The target is a bacterial DUF4143 domain-containing protein.

Target sequence: MAESADISQPTAKEWLRILQGLGIIYLLQPFSNNELKRLTKTPKLYFCDTGLCAHLSRWLTHETLMNGAASGHYFENYVVIELLKNYAYARSRANLTYYRDANAKEIDIIVEENNRIHPLEVKKSANPDRREVKKYAFLDKISIERGGGGIICMCEEVVPIDAQDCFIPCNLI

Starting binder sequence: MIVKKGNRVFFVYPIIPEKDKNGIYTILVVALDKHHYLRNPRVFKASKEEAKKKLDEVMDDDDFYEEN

Folding the sequences together gives this model.
Amino acid sequence: MAESADISQPTAKEWLRILQGLGIIYLLQPFSNNELKRLTKTPKLYFCDTGLCAHLSRWLTHETLMNGAASGHYFENYVVIELLKNYAYARSRANLTYYRDANAKEIDIIVEENNRIHPLEVKKSANPDRREVKKYAFLDKISIERGGGGIICMCEEVVPIDAQDCFIPCNLI
Amino acid sequence: MIVKKGNRVFFVYPIIPEKDKNGIYTILVVALDKHHYLRNPRVFKASKEEAKKKLDEVMDDDDFYEEN
């Protein structure tokens, strides 16, 4: 058994790199564009490993099983990971990022594909507020073409919001 | 897994010990904000019996959670 801290034990940051290399976690990078300033640079963390959740819950507290308290976080995690899998499966050159600036304006996911950007919000709701897509308007000010976007949610079918954006069922992504 | 304690959100991953003679686990805890932004991670060691208590102490540590 390794007993020396200098020899045997990875640091917390080293463990993060190991888990990322194993595909257990995914770090979603920030959207970057030369025409936009004051962007946040911290990645977001999501997890890819669904098989270990049952193992982990066997010996951790019942608090780790309180789905209601963290359910929105698990929904967002599900959507991000499913999008990544779908683009990887399709062998797409799409790039997924998030947007956040210093004024706390946020877009959960930006898909960059074929020189277009597709803004997406994620809401654990069957009837999210369609006005959420109005925050995408600043994207018209950069030189990258704006593609279709919308709100990924718990609706039952694709429902247009306007000419560019839709409610998108999470089970169709 | 994602764990929420009050307004605090964490990613928690118990790493299997290299050899199980001592029954000590290595647990990775990553503080996240409400939007999944990665903050500083921490590792702690605990027996299976002590892991819950130690995890609660880490999750309640204001210096850990507020460190950026």

All structures and outcomes here are predictions, and none rests on measurement.

## Mutant 1: N22V

Binder Asn22, in a loop, had no persistent contact with the target. The swap to valine was a large predicted loss. Valine made none either, but the binder moved, and its Ile2 lost a backbone hydrogen bond to target Tyr74. Asparagine may have supported the loop's shape.

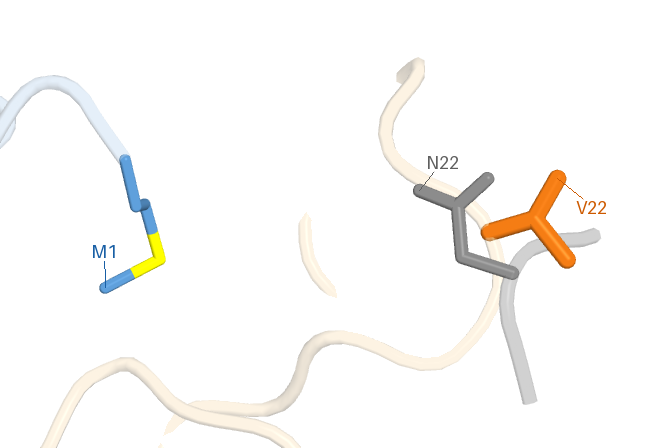
N22V near target Met1, with the old side chain gray, the new one orange and target residues blue. Each close-up shows one of several predicted models, with close polar atoms joined by dashes; a bond that most other predictions lack is treated as absent in the text.

## Mutant 2: H36F

Binder loop residue His36 lay against target Lys44, Tyr46 and His73 and hydrogen-bonded to His73 and the Leu45 backbone. Phenylalanine was predicted to be tolerated. It gave up the side-chain hydrogen bonds but kept the backbone pairing with Leu45 and the contact with His73, which apparently sufficed.

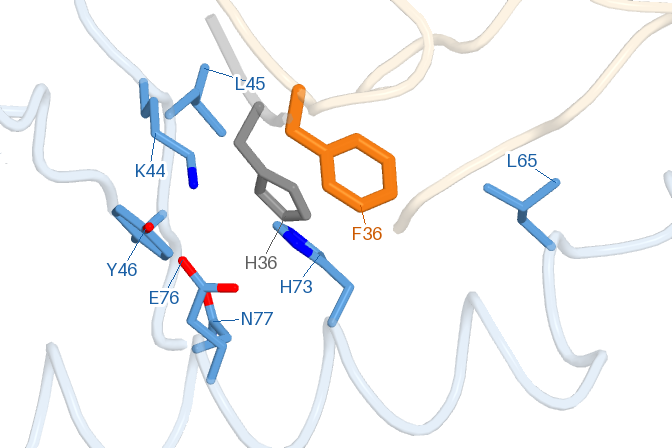
H36F with target Lys44, Leu45, Tyr46 and His73.

## Mutant 3: L55I

Leu55, in the binder's helix, only grazed target Leu60. The calculation was indifferent to isoleucine. It reached target Trp59, but this similarly hydrophobic side chain seemed to add little overall.

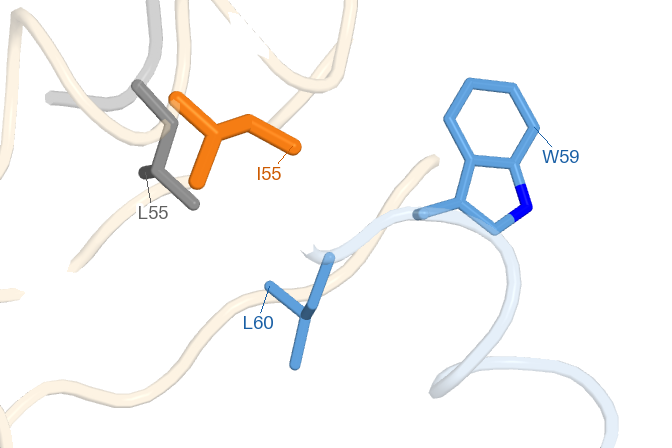
L55I with target Trp59 and Leu60.

## Mutant 4: Y37V

Binder loop residue Tyr37 rested against target Lys44, Tyr98 and Arg100. Valine was predicted to be advantageous, and this mutant became the running best. It kept Lys44 and Tyr98 and traded Arg100 for Thr42. A compact, branched side chain may have fitted more easily beside the Lys44 strand.

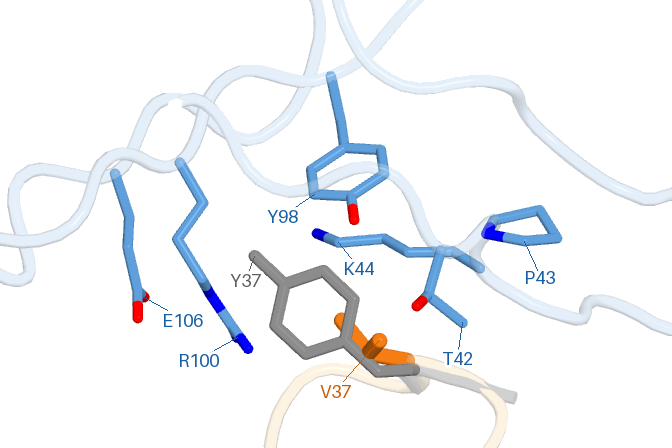
Y37V with target Thr42, Lys44, Tyr98 and Arg100.

## Mutant 5: E18L

Glu18, on the binder's second strand, had no lasting target partner. Leucine made a much poorer predicted binder than the running best. It found no partner either, and binder His36 lost its hydrogen bond to target His73. The contacts did not explain so large a drop.

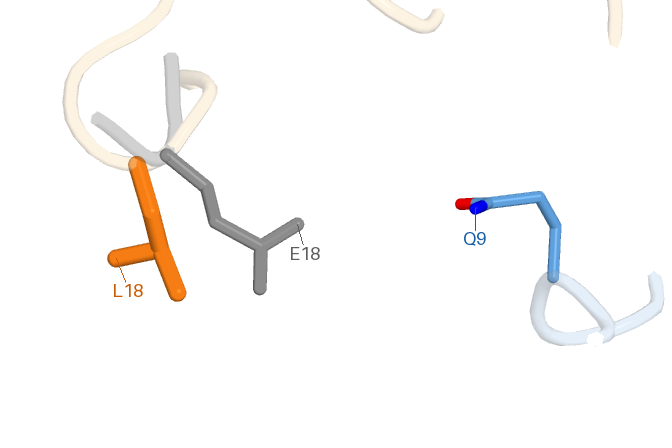
E18L near target Gln9.

## Mutant 6: F11L

Phe11, on the same binder strand, sat against target Ile25, Leu45 and Phe47. The calculation strongly disfavored leucine. It retained Leu45 and Phe47 but no longer reached Ile25, suggesting that this hydrophobic patch needed the larger, flat ring.

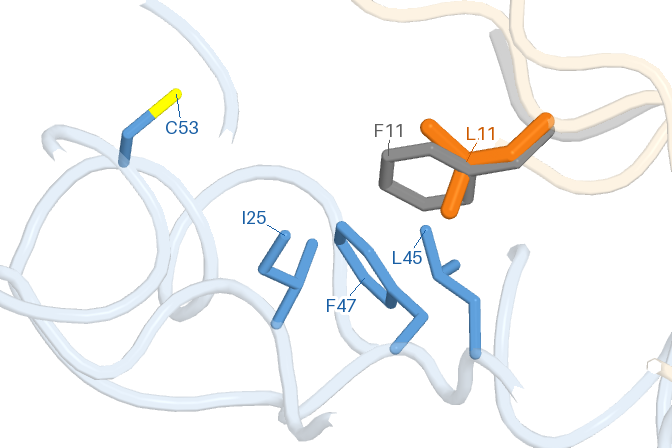
F11L with target Ile25, Leu45 and Phe47.

## Mutant 7: K52H

Lys52, in the binder's helix, brushed target Leu60. Histidine was predicted to be neutral. It touched target Thr61 and hydrogen-bonded to its backbone, while binder Met1 lost Thr61, so the changes may have cancelled.

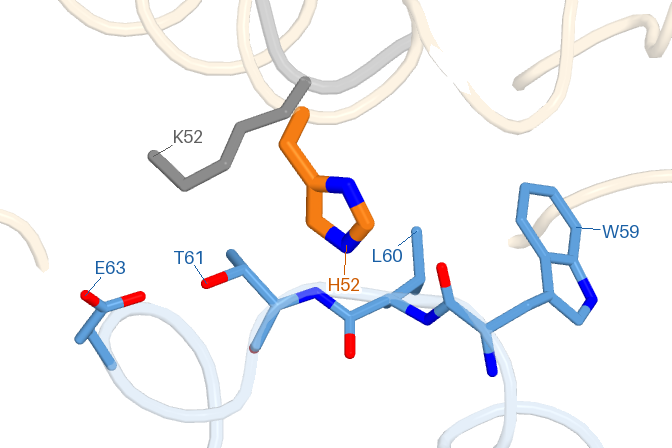
K52H with target Leu60 and Thr61.

## Mutant 8: K52L

The same binder lysine, at the fringe of target Leu60, was swapped for leucine. Neither gain nor loss was predicted. Leucine made a hydrophobic contact with Leu60, and binder Met1 again left target Thr61. With polar and nonpolar replacements faring alike, position 52 appeared peripheral.

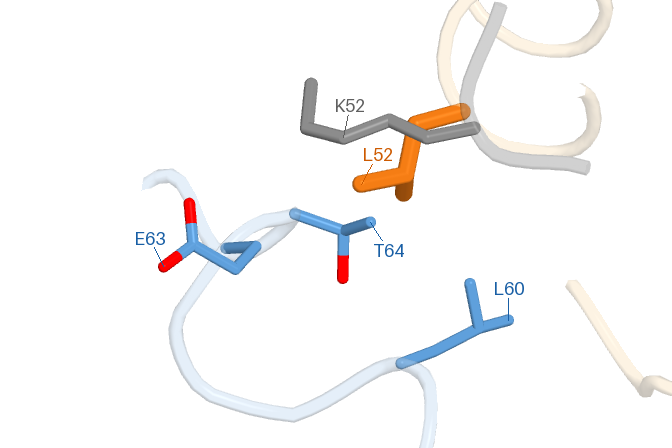
K52L with target Leu60.

## Mutant 9: H36N

Binder His36, which bridged the target's Leu45 backbone and His73, was changed to asparagine. This was predicted to be deleterious. Asparagine preserved the hydrogen bonds to Leu45 but lost His73 altogether. Since phenylalanine had been tolerated, a ring against His73 probably mattered more than side-chain hydrogen bonding.

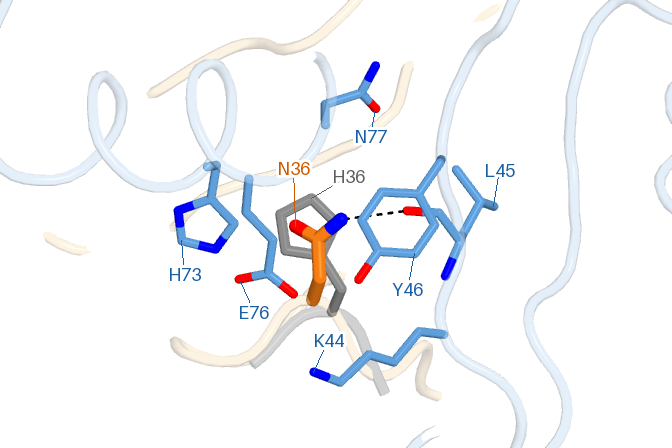
H36N with target Lys44, Leu45, Tyr46 and His73.

## Mutant 10: H35M

In the binder's loop, His35 touched target Arg100, hydrogen-bonded to Glu106 and bound Lys44 through its backbone. Methionine brought a predicted loss. The binder was repositioned, with Met35 instead pairing with the Leu45 backbone and lying against Tyr46 and His73. A nonpolar side chain likely suited the original charged surroundings poorly.

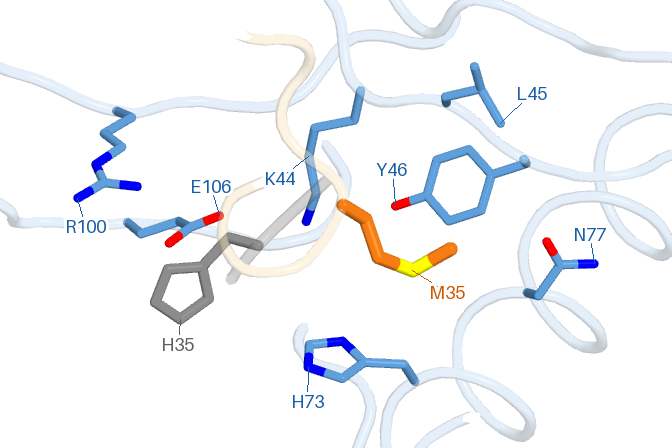
H35M with target Lys44, Leu45, Tyr46, His73, Arg100 and Glu106.

## Mutant 11: L38Q

Binder loop residue Leu38 formed a backbone hydrogen bond with target Pro43. Glutamine was predicted to be damaging. It kept that bond, added a side-chain bond to the Pro43 backbone and touched Thr42 and Leu45. These additions may not have repaid the cost of taking an amide out of water into partly hydrophobic surroundings.

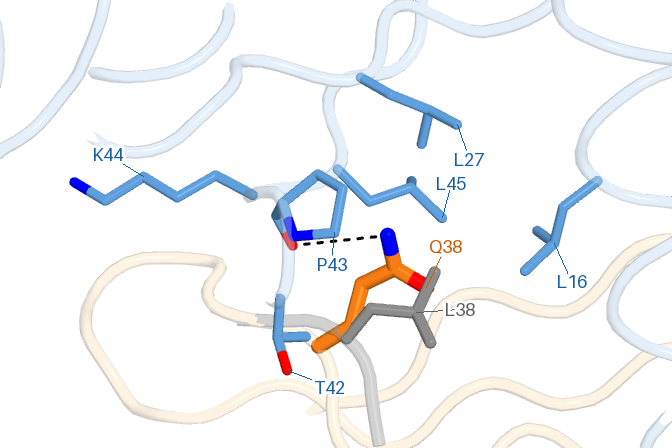
L38Q with target Thr42, Pro43 and Leu45.

## Mutant 12: V9E

Val9, on the binder's second strand, leaned on target His73. The swap to glutamate was predicted to be severely deleterious. Glutamate held no contact, and binder Ile2 lost both His73 and its hydrogen bond to Tyr74. The charge probably disturbed this small hydrophobic cluster.

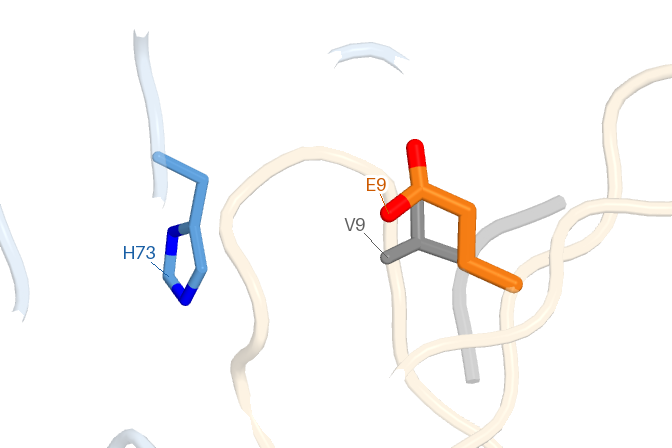
V9E with target His73.

## Mutant 13: I2F

Ile2, on the binder's first strand, touched target His73 and Tyr74, with a backbone hydrogen bond to the latter. Phenylalanine left the prediction essentially unchanged. It kept both interactions with Tyr74 and exchanged His73 for Phe47, Met66 and Asn77. The site seemed to accommodate a ring without rewarding it.

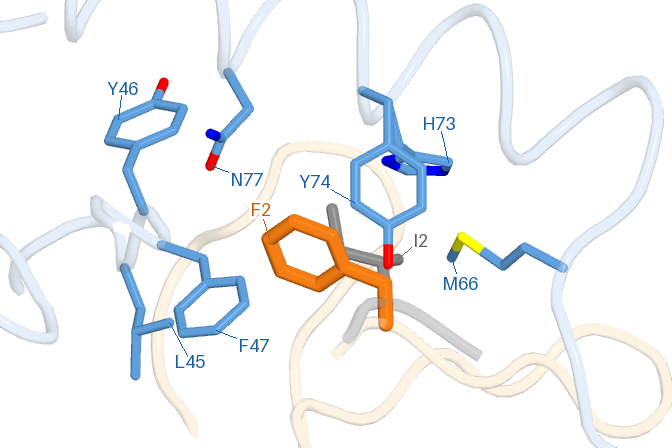
I2F with target Phe47, Met66, His73, Tyr74 and Asn77.

## Mutant 14: P17L

Pro17, on the binder's second strand, made no sustained target contact. Leucine produced a large predicted gain, and this mutant, which also carried Y37V, became the running best.

Leu17 settled against Trp15 and Leu19 on a target helix, and the binder adopted a different pose. Its Phe11 now met target Ala70 and His73, and its Tyr13 hydrogen-bonded to His73, while its Ile2 gave up His73 and the bond to Tyr74. The new hydrophobic contact was a likely source of the gain. Removing proline also restored a backbone NH, which may have helped the strand.

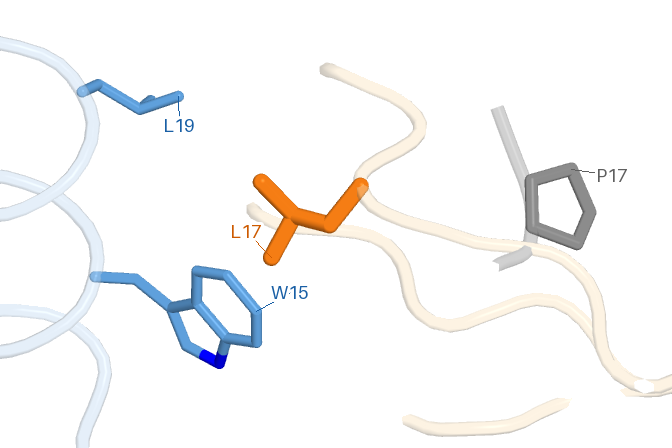
P17L with target Trp15 and Leu19, the old binder laid onto the new pose.

## Mutant 15: L32M

Leu32, on the binder's third strand, contacted target Leu45 and His73 in the running best. Methionine was predicted to be tolerated. It held the same partners, so either hydrophobic side chain seemed able to fill the space.

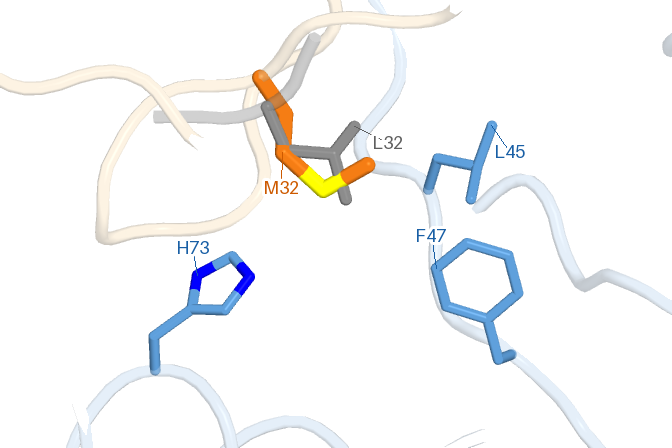
L32M with target Leu45 and His73.

## Mutant 16: H35S

Binder His35 now hydrogen-bonded to target Glu76 and still bound Lys44 through its backbone. Serine was neither favored nor disfavored by the calculation. It lost Glu76 but kept the Lys44 bond, which methionine had lost in the earlier pose. That backbone link may have been what counted.

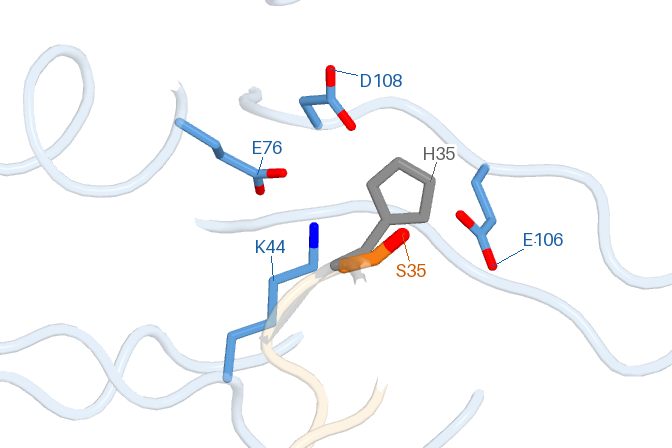
H35S with target Lys44 and Glu76.

## Mutant 17: L17M

Binder Leu17, lying against target Trp15 and Leu19, was swapped for methionine. The mutant was an about equally good predicted binder, and leucine stayed. Methionine kept both contacts, suggesting that the patch needed a hydrophobic partner of roughly this size.

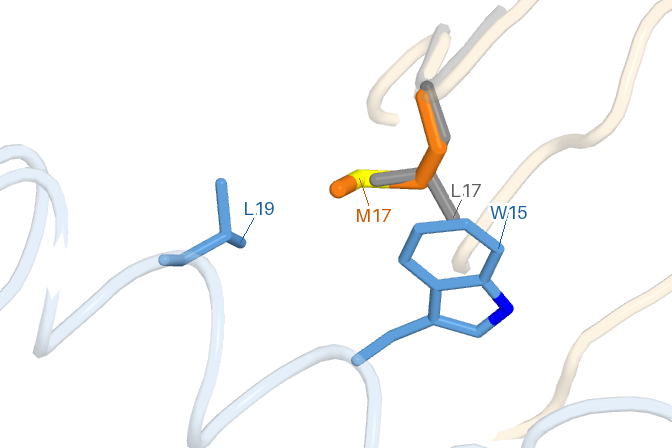
L17M with target Trp15 and Leu19.

## The overall best design

The best design carried Y37V and P17L. It was a far better predicted binder than the start, and its interface was modelled with confidence.

Final binder sequence: MIVKKGNRVFFVYPIILEKDKNGIYTILVVALDKHHVLRNPRVFKASKEEAKKKLDEVMDDDDFYEEN

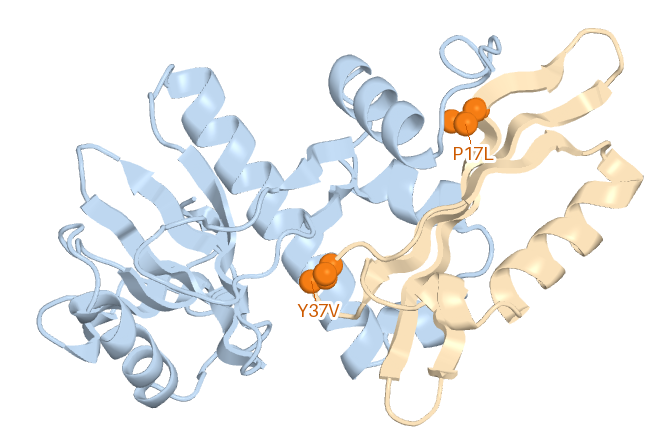
The final complex, with the target pale blue, the binder pale orange and the side chains that differ from the start as orange spheres.

## What the predictions favor

The predictions favored leucine or methionine at binder position 17, covering target Trp15 and Leu19. They also favored a loop at binder positions 35 to 38 that made backbone hydrogen bonds along target Pro43, Lys44 and Leu45. Within it, position 35 accepted histidine or serine, 36 needed a ring against target His73, 37 did better with valine than tyrosine, and 38 preferred leucine to glutamine. Target His73 was also met by binder Phe11, Tyr13 and position 32, where leucine and methionine served equally.

The swaps to avoid were a charge at binder position 9, a smaller side chain at 11, methionine at 35, and amides at 36 or 38, although all were tested only before P17L changed the pose. Hydrophobic replacements for binder Asn22 and Glu18 were also strongly disfavored, even though neither residue held the target. New contacts at binder positions 2, 52 and 55 brought no predicted gain.